# Mutating a minibinder against a GAF domain-containing protein

The target, a GAF domain-containing protein from Micrococcales, is shown by this sequence, which may cover just one domain: MTGPEVHEENVRVELSAAAERMLAGVCGAAIRSLGATLVTVSLWRPEQHDLVRIASNLPAVYRVGGISSGLGADWVRQCVIDQVSFIAEDEAAVTSDAFEHHDVLAALNLGAAINAVIARNGVFYGCLNVLGPAGSFTEAQLIEADALAARLIDTLAGL

The starting design is a 76-residue minibinder: MKIEEFLEFFRRELRKFLRKVSEILRLFNEQLEKEIRENGSITEREFEDLMERVIRALKYYFRRFVEKIIEFLRRN

Backbone model:
């Protein structure tokens, strides 16, 4: 996740009541079972080559409709092309060039992250993103986050 | 480059890769058991989605292993 998040425009993604319930349910489960501080879901827009946030448990800071562009090449290769989920286990990994806006992350005590890939049959639909204090996530939490992300495949594929 | 240096490096990196494979397969089994326990069953689609994730992870880490070997050969 690299690139400036200082964009003044939002994208509005139309969500059915069922999609909203599924997104809220999965985000809630991630908070409860993973102990996440921040949970978002990003929708991939292949023509724009960017991600649109379609769910957030902290919308005052990470707004629905916000766009992440200028994604880092290594992150894109791993998450979008190879479709392997990403994990950053400590502050050094979170404060690397793969993550932008380090001051916001520090203010929220966010020193660990997972980007759990939402994909099927070679098509990348987006990510479930969970962030928490350093040390919050190991490979066990990554596997659980992947299971939660898999519950969103049909929802994102229908958008 | 000394043959013994390369073989020692190769064996070390191969062991690291095999440990990662074992860990991925162990976690896959745990996730499968958890999903069956929680849902009472697993559908063909759910199993296929899980298998696709496992295959991608194994492919990725194998590429990383190969990349390490190539890098060593370039330096030595």
């Amino acid at each position: 996740m690299t690139g400036p998040e200082v964009h003044e425009e939002n994208v509005r993604v139309e969500l059915s009541a069922a999609a909203e319930r599924m997104l809220a349910g999965v985000c809630g489960a991630a908070i409860r079972s993973l102990g996440a501080t921040l949970v978002t879901v990003s929708l991939w827009r292949p023509e724009q080559h960017d991600l649109v946030r379609i769910a957030s448990n902290l919308p005052a800071v990470y707004r629905v409709g916000g766009i992440s562009s200028g994604l880092g090449a290594d992150w894109v290769r791993q998450c979008v092309i190879d479709q392997v989920s990403f994990i950053a286990e400590d502050e050094a990994a979170v404060t690397s060039d793969a993550f932008e806006h380090h001051d916001v992350l520090a203010a929220l005590n966010l020193g660990a992250a997972i980007n759990a890939v939402i994909a099927r049959n070679g098509v990348f639909y987006g990510c479930l993103n969970v962030l928490g204090p350093a040390g919050s996530f190991t490979e066990a939490q990554l596997i659980e986050a992947d299971a939660l992300a898999a519950r969103l495949i049909d929802t994102l594929a229908g958008l | 480059m000394k043959i013994e240096e390369f073989l020692e490096f190769f064996r070390r990196e191969l062991r690291k890769f095999l440990r990662k494979v074992s860990e991925i397969l162990r976690l896959f089994n745990e996730q499968l058991e958890k999903e069956i326990r929680e849902n009472g069953s697993i559908t063909e689609r759910e199993f296929e989605d899980l298998m696709e994730r496992v295959i991608r992870a194994l492919k990725y880490y194998f590429r990383r292993f190969v990349e390490k070997i190539i890098e060593f050969l370039r330096r030595n």

The site on the target includes a helical stretch from Glu139 to Ile153, a strand and loop around Arg120, and a patch from Asp82 to Val84. All structures and binding effects described here are computed, and none is measured. Each step makes a mutation in the template, the best design so far.

## Step 1: Gln31→Val

The starting design has no reliable pose on the target, so Gln31, in the binder's first helix, has no assignable contacts. What does a small, branched hydrophobic side chain do here?

Result: Valine is predicted to weaken binding, and the template stays. The variant also lacks a reliable pose, leaving no contacts to explain the difference.

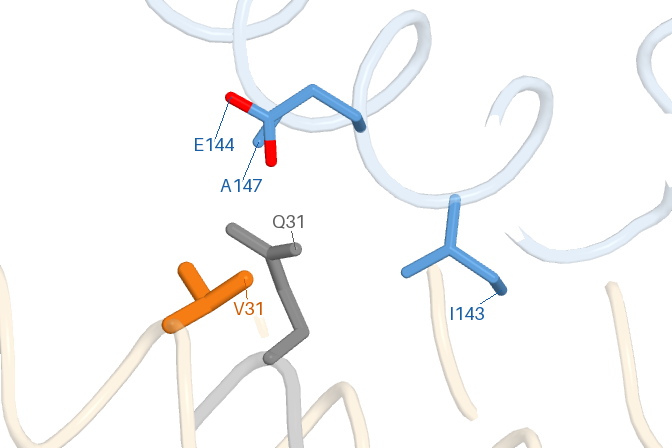
Gln31→Val with target Ile143, Glu144 and Ala147; close-ups show the old side chain in gray, the new one in orange and target residues in blue. Throughout, dashed lines are the polar contacts of just the one model drawn; the text follows the consensus of the predictions, so the two can differ.

## Step 2: Tyr60→His

Tyr60, in the binder's second helix, likewise has no known partners. What follows from giving it a smaller, more polar ring?

Result: The mutation is predicted to strengthen binding greatly, and this design becomes the template. A pose emerges in which His60 lies against target Gln78, Asp82 and Val84 and hydrogen-bonds to Asp82. The compact ring probably suits this partly polar patch better than tyrosine.

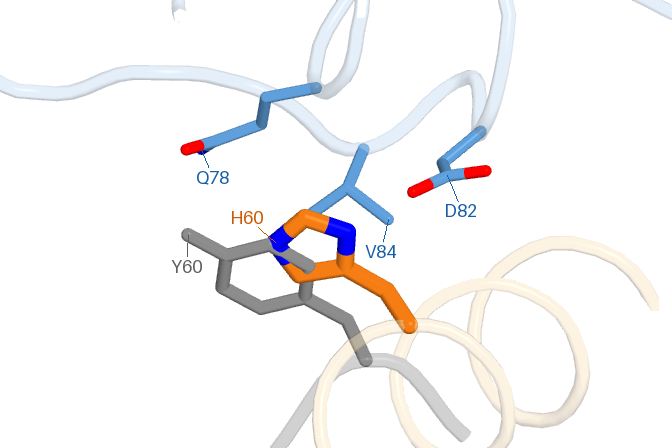
Tyr60→His beside target Gln78, Asp82 and Val84.

## Step 3: Arg45→Glu

Arg45, in the binder's second helix, rests against target Arg120, putting like charges close together. What happens when its charge is reversed?

Result: Glutamate is predicted to destabilize the complex and is dropped. It only grazes Arg120 and forms no salt bridge. The long arginine's packing may be worth more than its charge costs.

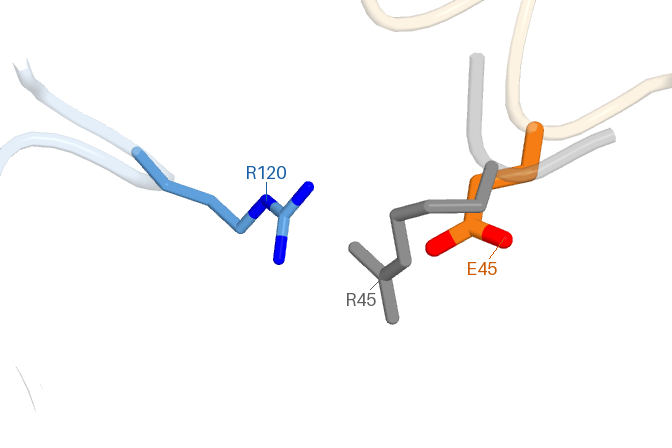
Arg45→Glu near target Arg120.

## Step 4: Ala57→Lys

Ala57, in the binder's second helix, just brushes target Val84. How does a long, positive side chain compare?

Result: Predicted binding is about the same, so the template keeps alanine. Lys57 packs against Val84 and forms a salt bridge with target Asp146. However, binder Arg26 loses its salt bridge to target Glu139, and binder Glu52 loses its hydrogen bond to the backbone of target Gly122. Gains and losses may cancel.

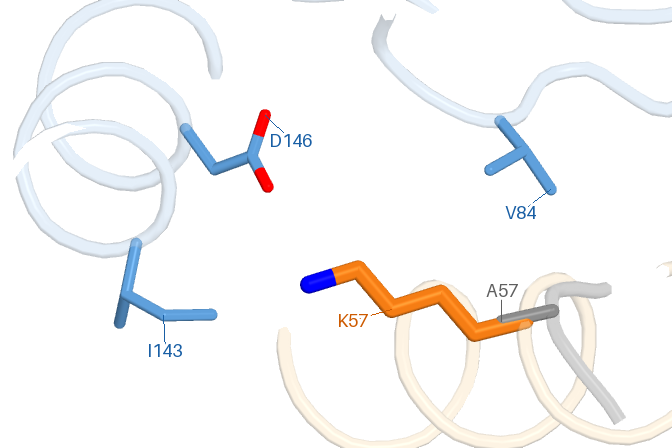
Ala57→Lys with target Val84, Ile143 and Asp146.

## Step 5: Asp49→Gln

Asp49, in the binder's second helix, forms a salt bridge with target Arg120. What is the effect of a longer, neutral amide?

Result: Glutamine is predicted to weaken binding sharply, and aspartate stays. The model no longer places the binder reliably. The salt bridge may be an anchor, although charge and length both change here.

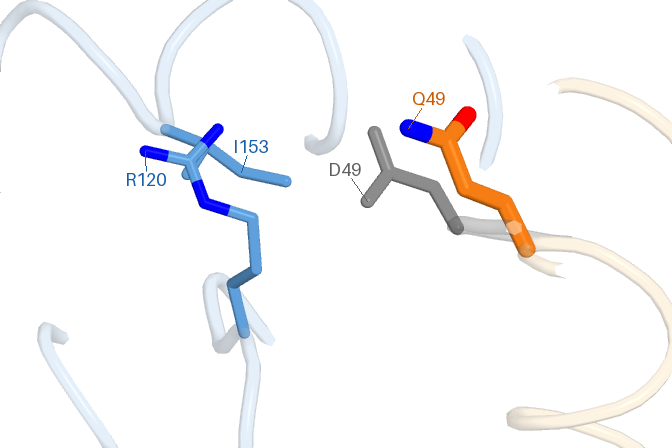
Asp49→Gln with target Arg120 and Ile153.

## Step 6: Asp49→Asn

Asparagine is nearly the shape of the aspartate that pairs with target Arg120, but is uncharged. How does it fare?

Result: This mutation, too, is predicted to destabilize the complex severely and is discarded. Again no dependable pose remains. With size preserved, the missing negative charge is the likely cause.

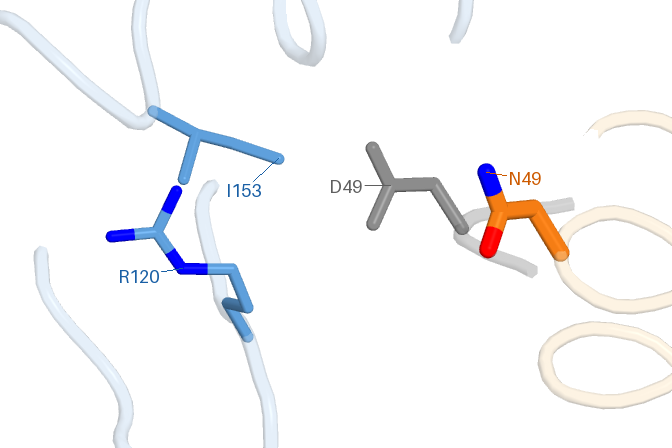
Asp49→Asn beside target Arg120 and Ile153.

## Step 7: His60→Glu

Binder His60 touches target Gln78, Asp82 and Val84, with a hydrogen bond to Asp82. What does a flexible acid do in its place?

Result: The swap is predicted to weaken binding greatly, so histidine remains. The variant has no reliable pose. Glutamate plausibly repels Asp82 while giving up the ring's packing surface.

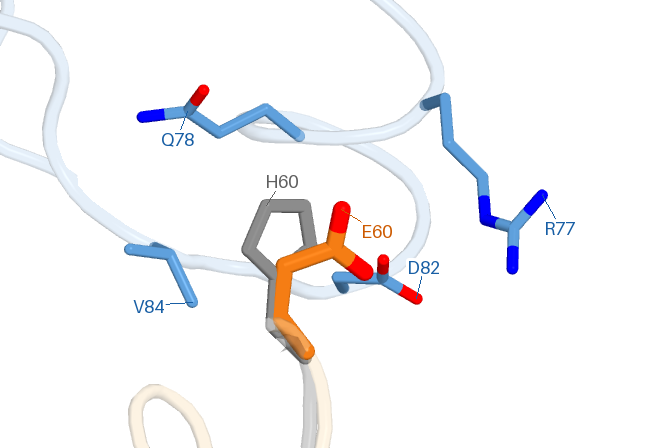
His60→Glu, with the variant laid onto the earlier design's pose, among target Arg77, Gln78, Asp82 and Val84.

## Step 8: Glu52→Asn

Glu52, in the binder's second helix, lies against target Arg120 and hydrogen-bonds to the backbone of target Asn121 and Gly122. What changes with a shorter, neutral polar group?

Result: Asparagine is predicted to weaken binding and is not kept. It makes no lasting contact with the target, probably because it cannot reach the loop.

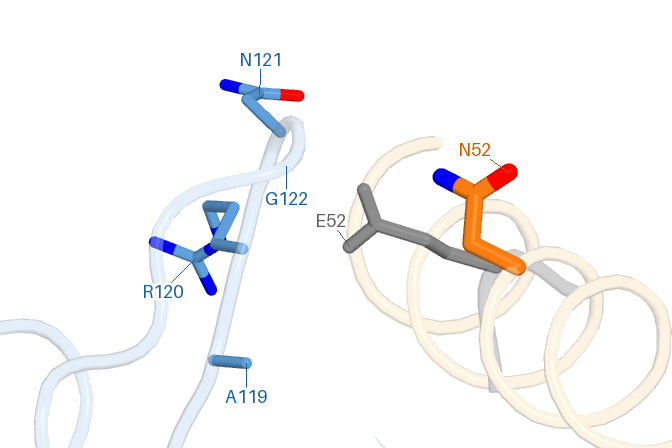
Glu52→Asn with target Ala119, Arg120, Asn121 and Gly122.

## Step 9: Glu52→Met

Methionine offers similar reach to the glutamate that contacts target Arg120, Asn121 and Gly122, but is hydrophobic. How does the complex respond?

Result: The mutation is predicted to destabilize the complex, and Glu52 stays. Met52 finds no steady partner, and binder Arg45 stops packing against target Arg120. Together, the two substitutions suggest that this position needs both reach and a good hydrogen-bond acceptor.

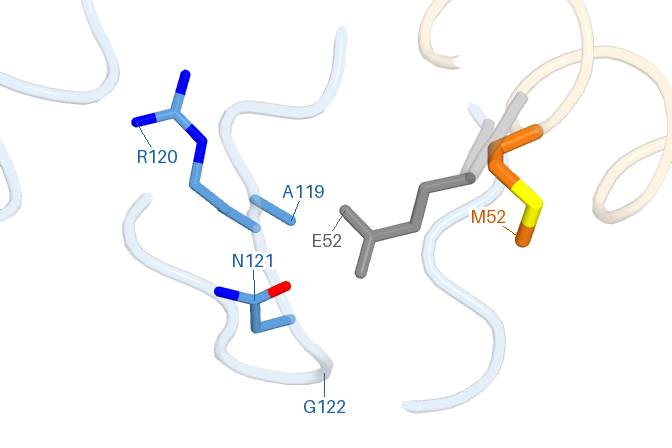
Glu52→Met beside target Ala119, Arg120, Asn121 and Gly122.

## Step 10: Arg53→Ile

Arg53, in the binder's second helix, packs against target Asp146 and forms a salt bridge with it. What comes of a shorter, hydrophobic side chain?

Result: Isoleucine is predicted to strengthen binding and enters the template. It still packs against Asp146, without the salt bridge. In the binder's first helix, Lys20 now pairs with target Glu139, Leu27 meets target Ala140, and Gln31 meets target Glu144.

Meanwhile, binder Arg26 loses its bridge to Glu139, and binder Glu52 and His60 lose their hydrogen bonds to target Gly122 and Asp82, respectively. The smaller side chain may let the binder settle more closely against the target helix, outweighing those losses.

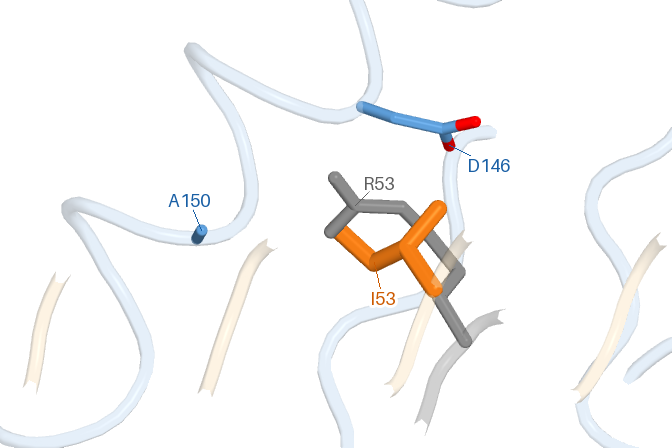
Arg53→Ile with target Asp146 and Ala150.

## Step 11: Asp49→Glu

Binder Asp49 now packs against target Ile153 as well as pairing with target Arg120. What happens with the same charge on a side chain one carbon longer?

Result: Glutamate is predicted to weaken binding substantially, leaving the template unchanged. The salt bridge survives, but the Ile153 contact disappears, and binder Glu52 loses its hold on target Arg120 and Asn121. Binder His60 regains its hydrogen bond to target Asp82, and binder Glu67 pairs with target Arg77, apparently without compensating. The extra length probably disturbs the fit around Arg120.

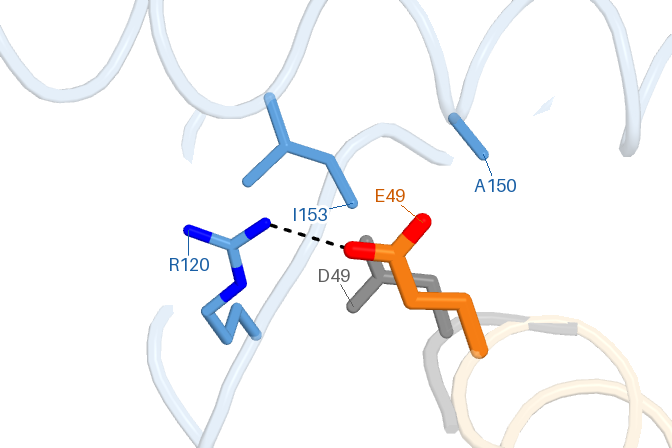
Asp49→Glu with target Arg120, Ala150 and Ile153.

## Step 12: Leu27→Ile

Leu27, in the binder's first helix, sits against target Glu139, Ala140 and Ile143. How does its isomer compare?

Result: Isoleucine is predicted to destabilize the complex, so leucine stays. Ile27 touches the same residues, and the contacts do not explain the loss. Branching nearer the backbone may fit less well or suit the helix less.

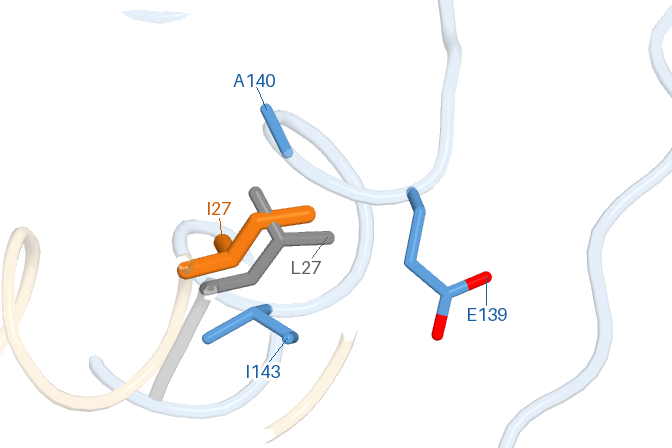
Leu27→Ile against target Glu139, Ala140 and Ile143.

## Step 13: Ala57→Lys

In the template carrying Ile53, binder Ala57 has no steady contact with the target. What does lysine do in this setting?

Result: This time it is predicted to strengthen binding, and it is carried forward. Lys57 forms salt bridges with target Glu139 and Asp146. In step 4, binder Arg53 already paired with Asp146, and adding lysine cost other contacts. With that arginine gone, lysine probably meets an acidic patch that has more use for its charge.

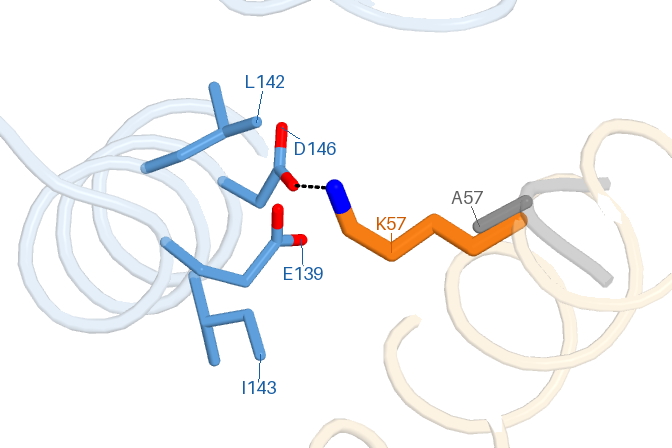
Ala57→Lys with target Glu139, Leu142, Ile143 and Asp146.

## Step 14: Arg12→Lys

Arg12, in the binder's first helix, has no lasting target contact. What is the effect of exchanging one positive side chain for another?

Result: Predicted binding is essentially unchanged, and the template stays. Lys12 also has no steady partner, which likely explains the tolerance. A salt bridge appears between binder Arg45 and target Asp154, with no evident benefit.

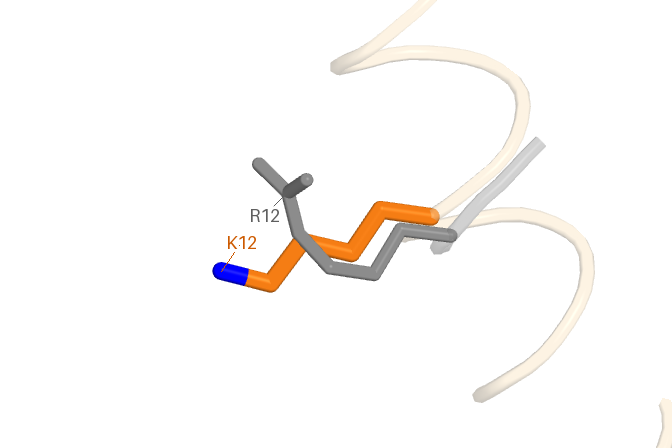
Arg12→Lys, with no target residue close enough to be drawn.

## Step 15: Arg63→Lys

Arg63, in the binder's second helix, forms a salt bridge with target Asp82. How does the same exchange play out here?

Result: The complex is predicted to be about as stable as before, and arginine is retained. Lys63 makes only glancing contact with Asp82, suggesting that this bridge contributes little.

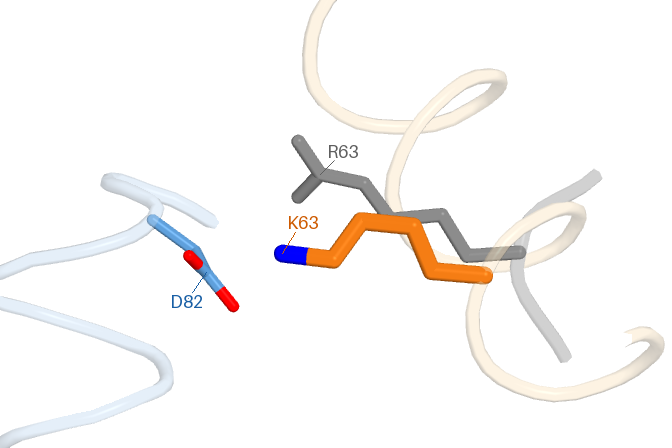
Arg63→Lys near target Asp82.

## Step 16: Asp49→Glu

With Lys57 in the template, binder Asp49 still pairs with target Arg120 and packs against target Ile153. How does the longer acid fare now?

Result: Once more, it is predicted to weaken binding greatly and is set aside. Glu49 keeps the salt bridge but loses Ile153, and binder Lys57 loses its bridge to target Glu139. Binder Arg45 gains a salt bridge to target Asp154, and binder His60 a hydrogen bond to target Asp82. Both glutamate variants lose the Ile153 packing, suggesting that length matters alongside charge.

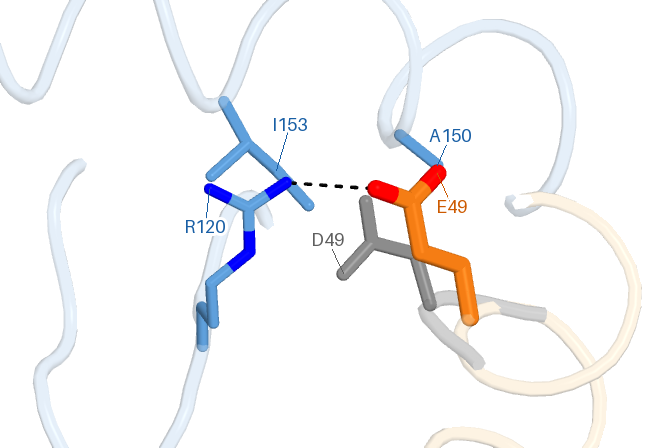
Asp49→Glu in the Lys57 template, with target Arg120, Ala150 and Ile153.

## The best design

The best design carries Arg53→Ile + Ala57→Lys + Tyr60→His. Together, these mutations are predicted to strengthen binding greatly over the start, and the interface is modelled with confidence.

Its sequence is: MKIEEFLEFFRRELRKFLRKVSEILRLFNEQLEKEIRENGSITEREFEDLMEIVIRKLKHYFRRFVEKIIEFLRRN

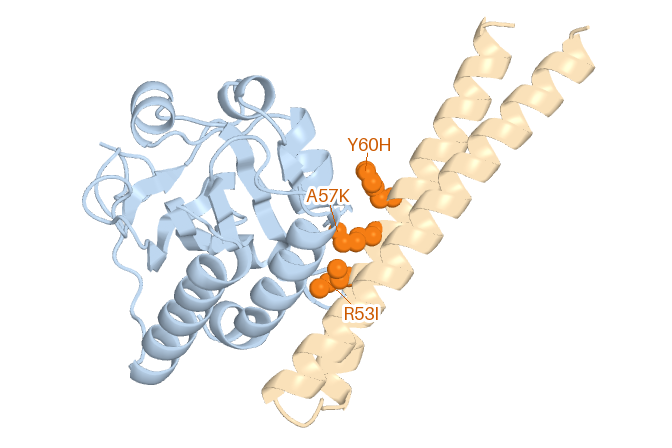
The whole final complex, with the target in pale blue, the binder in pale orange and side chains that differ from the start as orange spheres.

## What this target wants from a binder

Around target Arg120, the predictions favor a short acid at binder position 49, where aspartate forms a salt bridge and also packs against target Ile153. Neutral amides and the longer glutamate are all predicted to weaken binding greatly. Binder Glu52 is preferred to asparagine or methionine for reaching the backbone of target Asn121, and binder Arg45 is preferred to glutamate despite the nearby like charge.

Along the target helix, the predictions favor compact hydrophobic packing from binder Ile53, with Lys57 supplying positive charge to target Glu139 and Asp146. Lysine's advantage appears only once isoleucine has replaced Arg53. Binder position 27 favors leucine over isoleucine against target Ala140 and Ile143. Binder Gln31, Lys34 and Leu50 also contact this helix, though their roles in this pose are untested.

Beside target Val84, the predictions favor histidine at binder position 60, with tyrosine and glutamate best avoided. Nearby, binder Arg56 hydrogen-bonds to the backbone of target Gln83 but is untested, and position 63 accepts arginine or lysine. Across the site, the predictions favor side chains whose length and shape fit their neighbors, and an added salt bridge alone is no assurance of a gain.